Target: deoxyribonuclease-2-beta, sequence MPQLCARSRSSEIPSRHFTTLQSAQGQNFLHFAKSDFFLDDIFAAWMAQRLKTHLLTETWQRKRQELPSNCSLPYHVYNIKAIKISRQSYFSSYQDHAKWCISQKGTKNHWTCIGDLNRSPYQAFRSGGFICTQNRHIYHAFQGLVLYYENCSSGW
Starting binder, a nanobody numbered sequentially from its first residue: QVQLQESGGGLEQPGGSLRLSCATSGVSITDLDIGWYRQAPGKQRELVATFLAGIIELYADFVEGRFTISRDNAKNTVYLQMNGLRPEDTAVYYCHAQRFSPSGTFERDYWGQGTQVTVSS

The predicted pose of the binder on its target:
């Protein structure tokens, strides 16, 4: 609050903001927020690395405007390509406007993040963010939606 | 002048236990992401366990519930309780800390000197 009133130079205004939040029942949440001055992929450049986990991301991916799965940093980001709602209901990520990610299956940390940014080149220039939890029940609910994802060996 | 000093390593038998300590000076551990990495001969350093944002515990998958990270803020010390030790846990264990600005921007990290853990059959 004081920093908003004091008017700082643009280089001193944070391009991103990371905080902890706590529910009434004492569960901890993380909040990743970026401004449009953070000109990079929030998932690959920040969230995966800070959380120290590979992420599977489900965001609305428009053909020719998507970022490929990224394994160039220690913690990878993979695009979910399809989700299943039931045995007879499947969605391609091209048709799904949800914006979430989970930690890769097999980790015990069980991250689920929900937010308002697509993983696309255009969205790198938008403000937005994600709220993350380690609630195992939430994680398993989202993990059960994943039908398949794009591996980095597919040549991006 | 942030300094991390590990202790508590040694030789143990499979199924045994060790408790590692990381005494920290020059900064409060509550302001850090701080925890433990290990490096076996010929392998890259890998995460074992760490505190994220001062309160959230993260563990590598290979830990499988055998290790517990903890801290004592009054002593400015982080611990790794290692139970159910296996020969593959043999490595040098390093205390590692990352400092972030209040906005969450990475500023720098710090490494301790390492402490040897050897588990022989």
């Amino acid at each position: 609050m004081p920093q908003l009133c004091a008017r700082s130079r643009s280089s001193e205004i944070p391009s991103r903001h990371f905080t902890t939040l706590q529910s009434a029942q004492g569960q901890n949440f993380l909040h990743f927020a970026k401004s449009d001055f953070f000109l990079d992929d929030i998932f690959a450049a920040w969230m995966a690395q800070r959380l120290k986990t590979h992420l599977l991301t489900e965001t609305w991916q428009r053909k020719r405007q998507e970022l490929p799965s990224n394994c160039s940093l220690p913690y990878h980001v993979y695009n979910i390509k399809a989700i299943k709602i039931s045995r007879q209901s499947y969605f391609s990520s091209y048709q799904d406007h949800a914006k979430w990610c989970i930690s890769q299956k097999g980790t015990k940390n069980h991250w689920t993040c929900i937010g308002d940014l697509n993983r696309s080149p255009y969205q790198a220039f938008r403000s937005g963010g994600f709220i993350c939890t380690q609630n195992r029940h939430i994680y398993h609910a989202f993990q059960g939606l994943v039908l398949y994802y794009e591996n980095c060996s597919s040549g991006w | 002048q942030v300094q991390l000093q590990e202790s508590g390593g040694g030789l143990e038998q499979p199924g045994g236990s060790l408790r590692l300590s990381c005494a920290t000076s020059g900064v409060s551990i509550t302001d850090l992401d701080i925890g433990w990495y290990r490096q076996a001969p010929g392998k890259q350093r890998e995460l074992v366990a760490t505190f994220l944002a001062g309160i959230i515990e993260l563990y590598a998958d290979f830990v499988e519930g055998r290790f517990t990270i903890s801290r004592d803020n009054a002593k400015n010390t982080v611990y790794l309780q290692m139970n159910g030790l296996r020969p593959e846990d043999t490595a040098v264990y390093y205390c590692h800390a990352q400092r972030f600005s209040p906005s969450g921007t990475f500023e720098r990290d710090y490494w301790g000197q390492g402490t040897q853990v050897t588990v022989s059959s």

Everything described here, structures and effects alike, comes from computational prediction judged at the binding interface, not from laboratory measurement.

### Round 1: I56L and P102F

The first round changed two loops of the nanobody at once. I56, in CDR2, packed against the target's N28, L30 and W111. P102, in CDR3, made only slight contact with the target's H17 and F18. The mutations put leucine at 56 and phenylalanine at 102.

The pair was computed to be strongly unfavorable, so the starting design remained the running best. The model could not settle on a reliable placement for this variant, which leaves no new contacts to read. Leucine is as greasy as isoleucine and about the same size, so simple chemistry does not explain the drop, and the round cannot say which mutation was responsible.

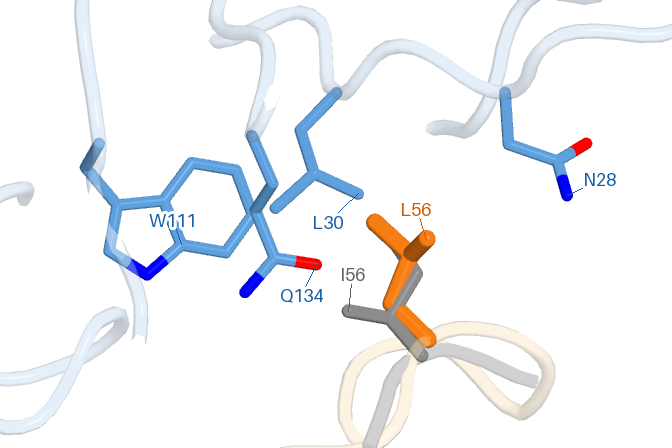
Close-up of I56L, with the old side chain in gray, the new one in orange and the target's N28, L30, W111 and Q134 in blue. In every panel, a dashed line is a polar contact in that particular model; the text goes by what most predictions agree on, which may be fewer bonds.

### Round 2: L58Q and R99L

L58, near the end of CDR2, packed on the target's K52, N109 and W111. R99, in CDR3, had no steady contact with the target. The mutations were L58Q and R99L.

The predicted effect was positive, and both changes were carried into a new running best. Q58 formed side-chain hydrogen bonds to the backbone of L51 and K52 and another to W111, while still packing on N109. L99, like the arginine before it, touched nothing steadily. The likely reason is polarity: glutamine can hydrogen-bond where leucine can only pack. Still, the two mutations arrived together.

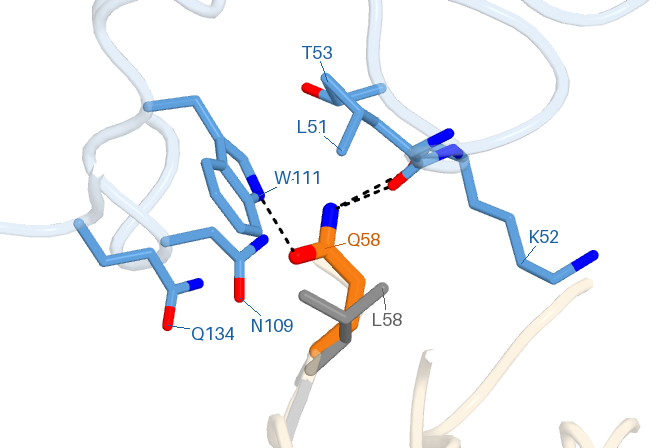
Close-up of L58Q beside the target's L51, K52, T53, N109, W111 and Q134.

### Round 3: D31E and Q58L

This round returned position 58 to leucine, putting at stake the hydrogen bonds of Q58 to W111 and to the backbone of L51 and K52. It also lengthened D31, a CDR1 residue with no steady target contact, to glutamate.

The combination was computed to be unfavorable, and the running best stood. L58 packed only on W111, and E31 gained no steady contact. The backbone hydrogen bond from the binder's E57 to the target's Q134 also disappeared. Since D31E kept the charge and touched nothing, the lost polar contacts of Q58 are the likelier cause, though not a proven one.

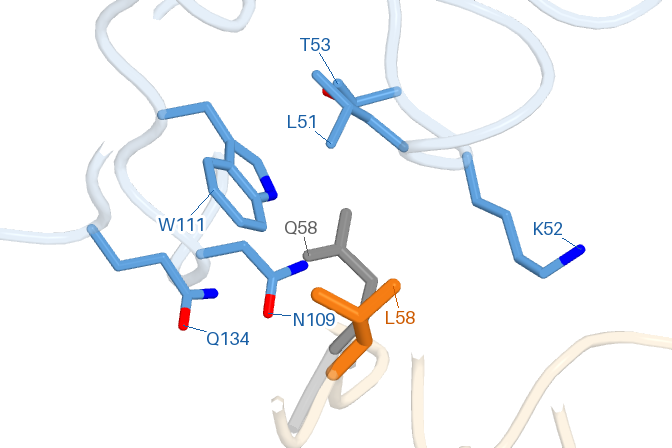
Close-up of Q58L beside the target's L51, K52, T53, N109, W111 and Q134.

### Round 4: Q58L and Q98S

Q58L was tried again, this time with a change in CDR3. There, Q98 made a hydrogen bond to the target's K52, and the mutation replaced it with the shorter serine.

Again the predicted effect was negative, and neither change was kept. L58 packed on K52, N109 and W111, as the original leucine had, but S98 had no steady contact. The binder's Y37 picked up a hydrogen bond to K52, which evidently did not make up the difference. Serine's small size probably left it short of K52, so both positions may have contributed.

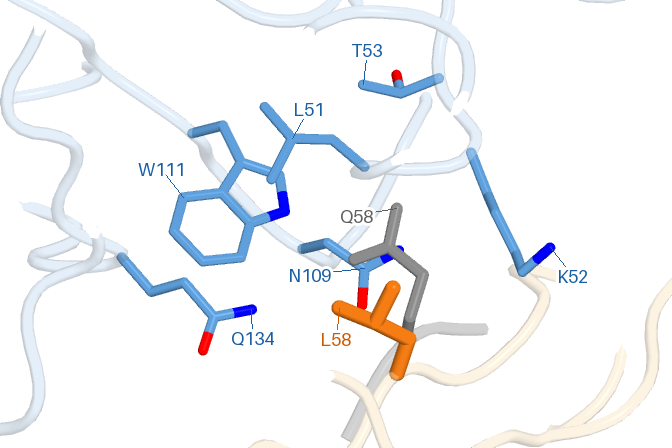
Close-up of Q58L beside the target's L51, K52, T53, N109, W111 and Q134.

### Round 5: I55T and I56V

Two neighbors in CDR2 were trimmed. I55 packed on the target's N28, and I56 on N28, L30 and W111. The mutations were I55T and I56V.

The pair was computed to be neutral, so the running best was left unchanged. T55 only grazed T20 and N28, and V56 kept W111 but not the other two partners. Valine is smaller yet still hydrophobic, which may be why the loss of contact cost so little.

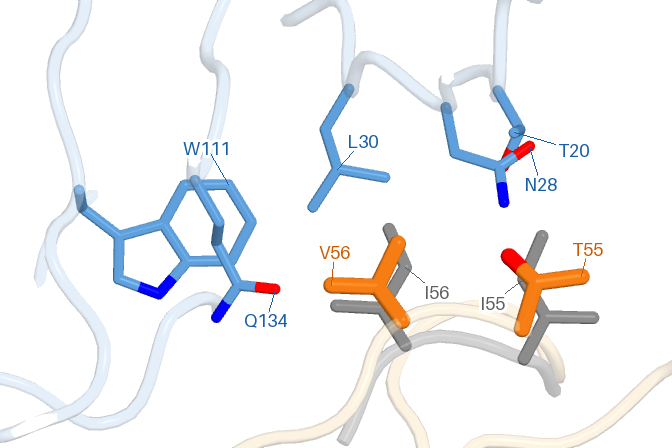
Close-up of I56V and I55T beside the target's T20, N28, L30, W111 and Q134.

### Round 6: L52M and A53K

L52, in CDR2, packed on the target's L51 and K52, and its neighbor A53 packed on F18. The mutations were L52M and A53K.

This was computed to be unfavorable and went no further. M52 kept L51 but exchanged K52 for W111, and K53 still packed on F18. Nearby, Q58 lost its hydrogen bond to the backbone of K52. That loss may account for part of the result, but the contacts do not show which mutation caused it.

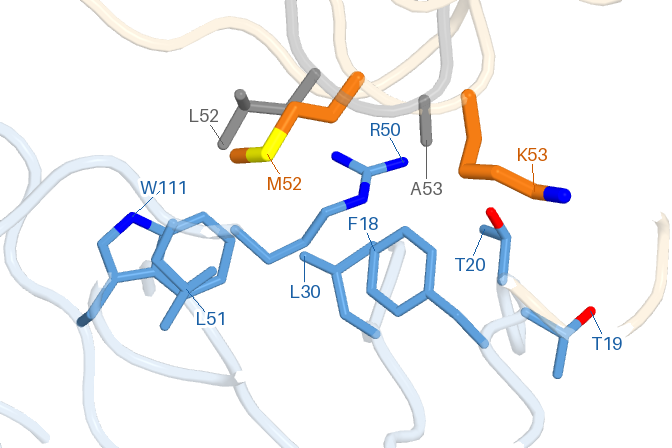
Close-up of L52M and A53K beside the target's F18, T19, T20, L30, R50, L51 and W111.

### Round 7: T50L and L52V

T50, at the start of CDR2, packed on the target's K52. L52 packed on L51 and K52. The mutations made the first residue larger and greasier and the second smaller: T50L and L52V.

The predicted effect was negative, and the running best held. L50 stayed against K52, while V52 gave up both of its old partners and packed on L30 instead. I55 gained a contact with T20, and I56 one with Q134. Valine's smaller size may explain the lost contacts at 52, although T50L could also have done harm.

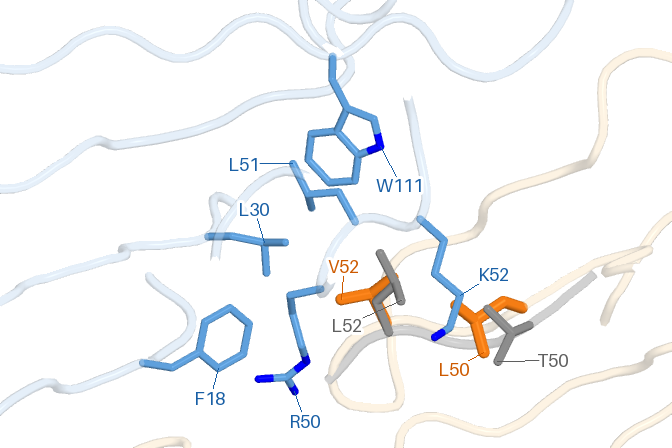
Close-up of L52V and T50L beside the target's F18, L30, R50, L51, K52 and W111.

### Round 8: Q58G and Q98N

Both glutamines that hydrogen-bonded to the target were changed: Q58, with its bonds to W111 and to the backbone of L51 and K52, and Q98, with its bond to K52. They became glycine and asparagine.

The result was computed to be strongly unfavorable, and both mutations were dropped. No dependable arrangement emerged, so the new contacts are unknown. Glycine has no side chain with which to replace the bonds of Q58, a plausible cause, though Q98N may share the blame.

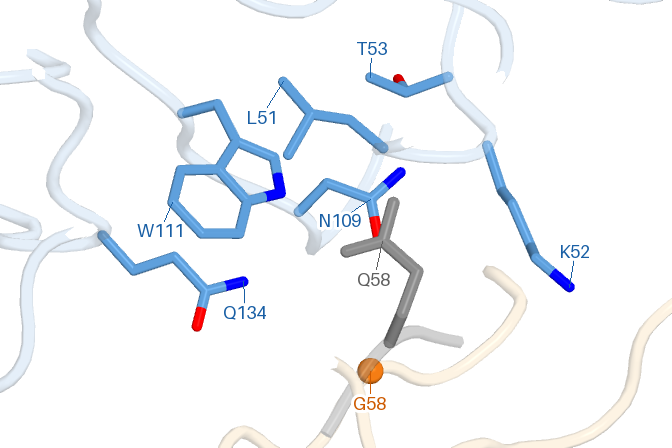
Close-up of Q58G beside the target's L51, K52, T53, N109, W111 and Q134.

### Round 9: I56D and Y59A

I56 still packed on the target's N28, L30 and W111. Y59, at the end of CDR2, made a hydrogen bond to N109 through its backbone. The mutations were I56D and Y59A.

The predicted effect was strongly negative, leaving the running best in place. D56 did little more than brush N28, while A59 kept the backbone bond to N109. D33 gained a salt bridge with K52, but Q58 lost its bonds to the backbone of L51 and K52. A charged aspartate is probably a poor match for a site lined by L30 and W111. What Y59A contributed remains unclear.

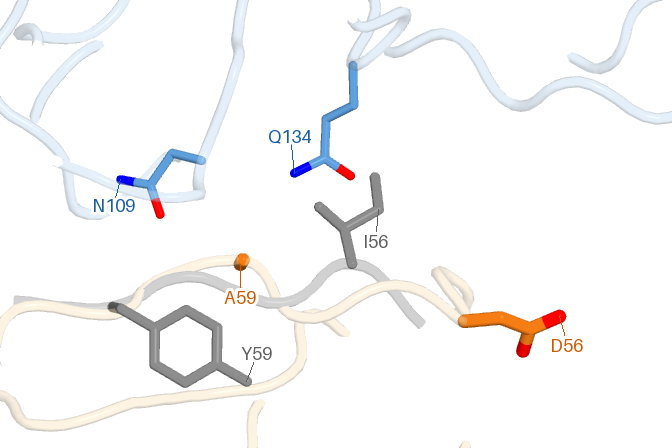
Close-up of I56D and Y59A, with the old binder laid onto the new pose, beside the target's N109 and Q134.

### Round 10: L52M and Y59G

L52M returned, now paired with Y59G. As before, L52 packed on the target's L51 and K52, and Y59 reached N109 through its backbone.

The pair was computed to be strongly unfavorable and was not adopted. The variant could not be placed with confidence, so its contacts cannot explain the result. Glycine removes the whole tyrosine side chain, a large loss of bulk that may matter, but the round does not separate the two mutations.

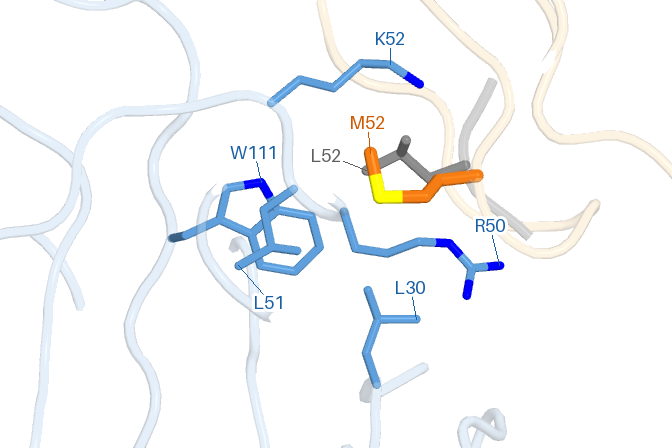
Close-up of L52M beside the target's L30, R50, L51, K52 and W111.

### Round 11: D33Y and Q98K

D33, in CDR1, formed a salt bridge with the target's R50, and Q98 in CDR3 hydrogen-bonded to K52. The mutations were D33Y and Q98K.

The predicted effect was strongly negative, and the running best stayed put. Again, no trustworthy new contacts were available. Charge offers a likely reason: tyrosine cannot maintain the salt bridge with R50, and a lysine at 98 would face the like-charged K52.

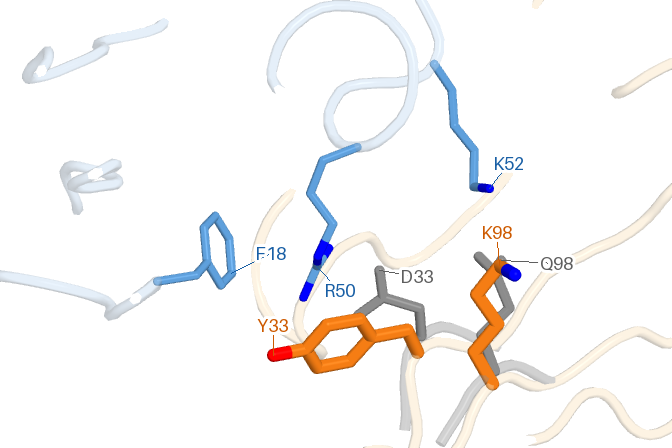
Close-up of D33Y and Q98K, with the variant laid onto the earlier design's pose, beside the target's F18, R50 and K52.

### Round 12: F100D and P102L

F100, in CDR3, packed on the target's R50, and P102 lightly touched H17. The mutations were F100D and P102L.

Together they were computed to be strongly unfavorable, so neither was kept. D100 did form a salt bridge with R50 and still packed on it, while L102 made only slight contact with P14, R16 and H17. Elsewhere, L52 lost K52, E57 lost its backbone bond to Q134, and Q58 lost its bond to the backbone of K52. The new charge pair apparently did not compensate for those losses or for the missing aromatic bulk.

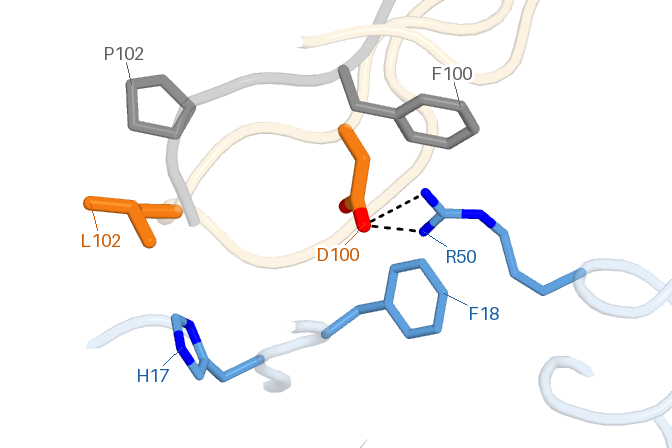
Close-up of F100D and P102L beside the target's H17, F18 and R50.

### Round 13: Q98E and P102R

Position 98 was changed once more, from the glutamine that hydrogen-bonded to the target's K52 to glutamate. P102, still barely in contact with H17, became arginine.

The predicted effect was positive, and both mutations entered the running best. E98 formed a salt bridge with K52, R102 made faint contact with H17 and F18, and I55 gained packing on T20. Negative glutamate suits positive lysine, which makes Q98E the more readily explained half of the pair, but P102R was never tested apart from it.

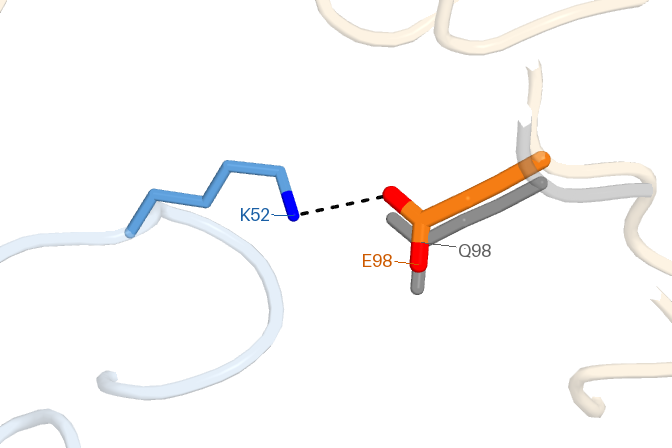
Close-up of Q98E beside the target's K52.

### Round 14: L52F and S103E

L52 packed on the target's L51 and K52, and S103, in CDR3, packed on P14. The mutations were L52F and S103E, both to larger residues.

This was computed to be strongly unfavorable, and the running best did not change. With no reliable placement, the new contacts are unknown. The added size at either position might have been hard to accommodate, but that is only a guess.

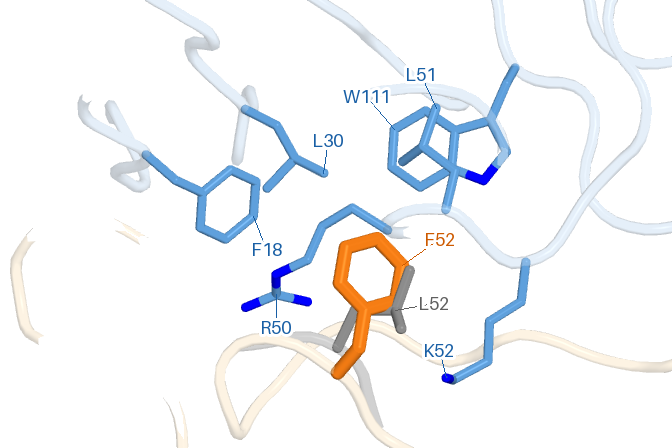
Close-up of L52F beside the target's F18, L30, R50, L51, K52 and W111.

### Round 15: T50E and Y59S

T50 packed on the target's K52, and Y59 held its backbone bond to N109. The mutations were T50E and Y59S.

The predicted effect was strongly negative, so both were set aside. E50 kept its packing and added a salt bridge with K52, and S59 retained the backbone bond. However, L47 lost K52, and L52 lost both L51 and K52. K52 already had a charge partner in E98, so a second acid may have added little to offset the lost packing.

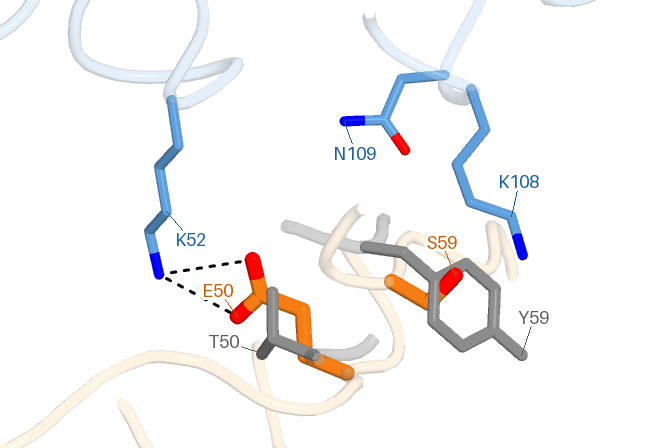
Close-up of T50E and Y59S beside the target's K52, K108 and N109.

### Round 16: E98D and G104S

E98 formed its salt bridge with the target's K52. G104, also in CDR3, lay lightly against R16, F18, W46 and R50. The mutations were E98D and G104S.

The pair was computed to be strongly unfavorable and was not carried forward. D98 preserved the salt bridge, but S104 had no steady contact, and E57 lost its backbone bond to Q134. Because the charge pair survived, the added side chain at 104 is a reasonable suspect, though the shorter acid cannot be cleared.

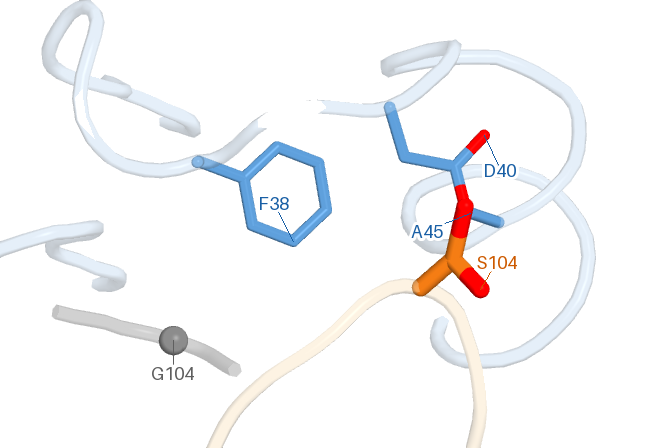
Close-up of G104S, with the old binder laid onto the new pose, beside the target's F38, D40 and A45.

### Round 17: L52I and I56M

Two hydrophobic CDR2 residues were exchanged for others of similar character. L52 packed on the target's L51 and K52, and I56 on N28, L30 and W111. The mutations were L52I and I56M.

The predicted effect was positive, and the pair joined the running best. I52 kept only L51, whereas M56 held all three old partners and added Q134. Q58 gained packing on K52 but lost its bond to the backbone of L51. Methionine's longer, still hydrophobic side chain probably accounts for the wider contact at 56, but the benefit belongs to the pair.

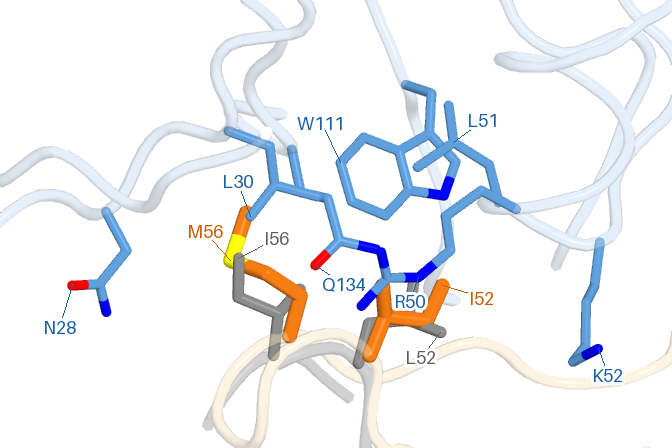
Close-up of I56M and L52I beside the target's N28, L30, R50, L51, K52, W111 and Q134.

### Round 18: T50Q and Q58M

T50 packed on the target's K52. Q58 packed on K52 and N109 and hydrogen-bonded to W111 and to the backbone of K52. The mutations were T50Q and Q58M.

The combination was computed to be unfavorable, and the running best stood. Q50 gained a hydrogen bond to K52, as did Y37, and D61 gained one to the backbone of K108. M58 packed on L51, N109 and W111 but, being nonpolar, could not replace the hydrogen bonds of Q58, a likely source of the loss.

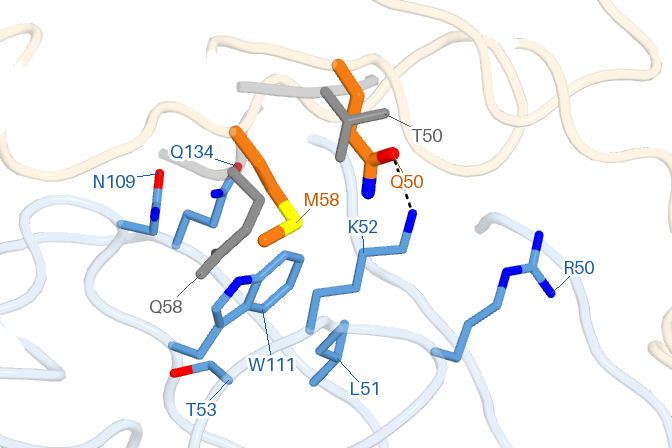
Close-up of Q58M and T50Q beside the target's R50, L51, K52, T53, N109, W111 and Q134.

### The final design

The best design was the one reached in round 17, with I52, M56, Q58, E98, L99 and R102 in place of the starting residues. It was predicted to be far better than the starting nanobody, with a confidently modelled interface.

Final binder: QVQLQESGGGLEQPGGSLRLSCATSGVSITDLDIGWYRQAPGKQRELVATFIAGIMEQYADFVEGRFTISRDNAKNTVYLQMNGLRPEDTAVYYCHAELFSRSGTFERDYWGQGTQVTVSS

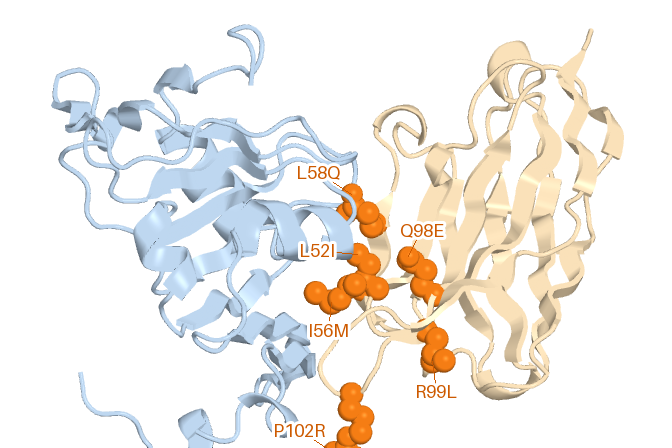
The whole final complex, with the target in pale blue, the binder in pale orange and the side chains that differ from the start as orange spheres.

### What this target wants from a binder

The predictions favor matching the target's positive charges. Position 98 faces K52 and did best as glutamate; serine, asparagine and lysine all appeared in losing pairs. Aspartate did too, even with its salt bridge intact, so charge alone may not be enough. D33 is worth keeping opposite R50, although only one replacement was tried.

Position 58 favors glutamine, which can hydrogen-bond as well as pack. Leucine, methionine and glycine there all belonged to losing pairs. Position 56 favors a hydrophobic side chain against N28, L30 and W111: methionine did best, valine was tolerated and aspartate fared badly. The failure of the pair containing leucine remains unexplained. At 52, isoleucine or leucine looks safest, since valine, methionine and phenylalanine never appeared in a winning pair.

Some residues are best left alone. Every replacement of T50 or Y59 came in a losing pair, even when contacts at that position were kept or gained. F100 and G104 were each changed only once, with poor results, so the case for keeping them is thinner.

Above all, a new contact is not proof of a better design. Several losing variants gained a salt bridge or hydrogen bond while packing or polar contacts were lost elsewhere. And because mutations always came in pairs, these lessons are best treated as hypotheses to test one change at a time.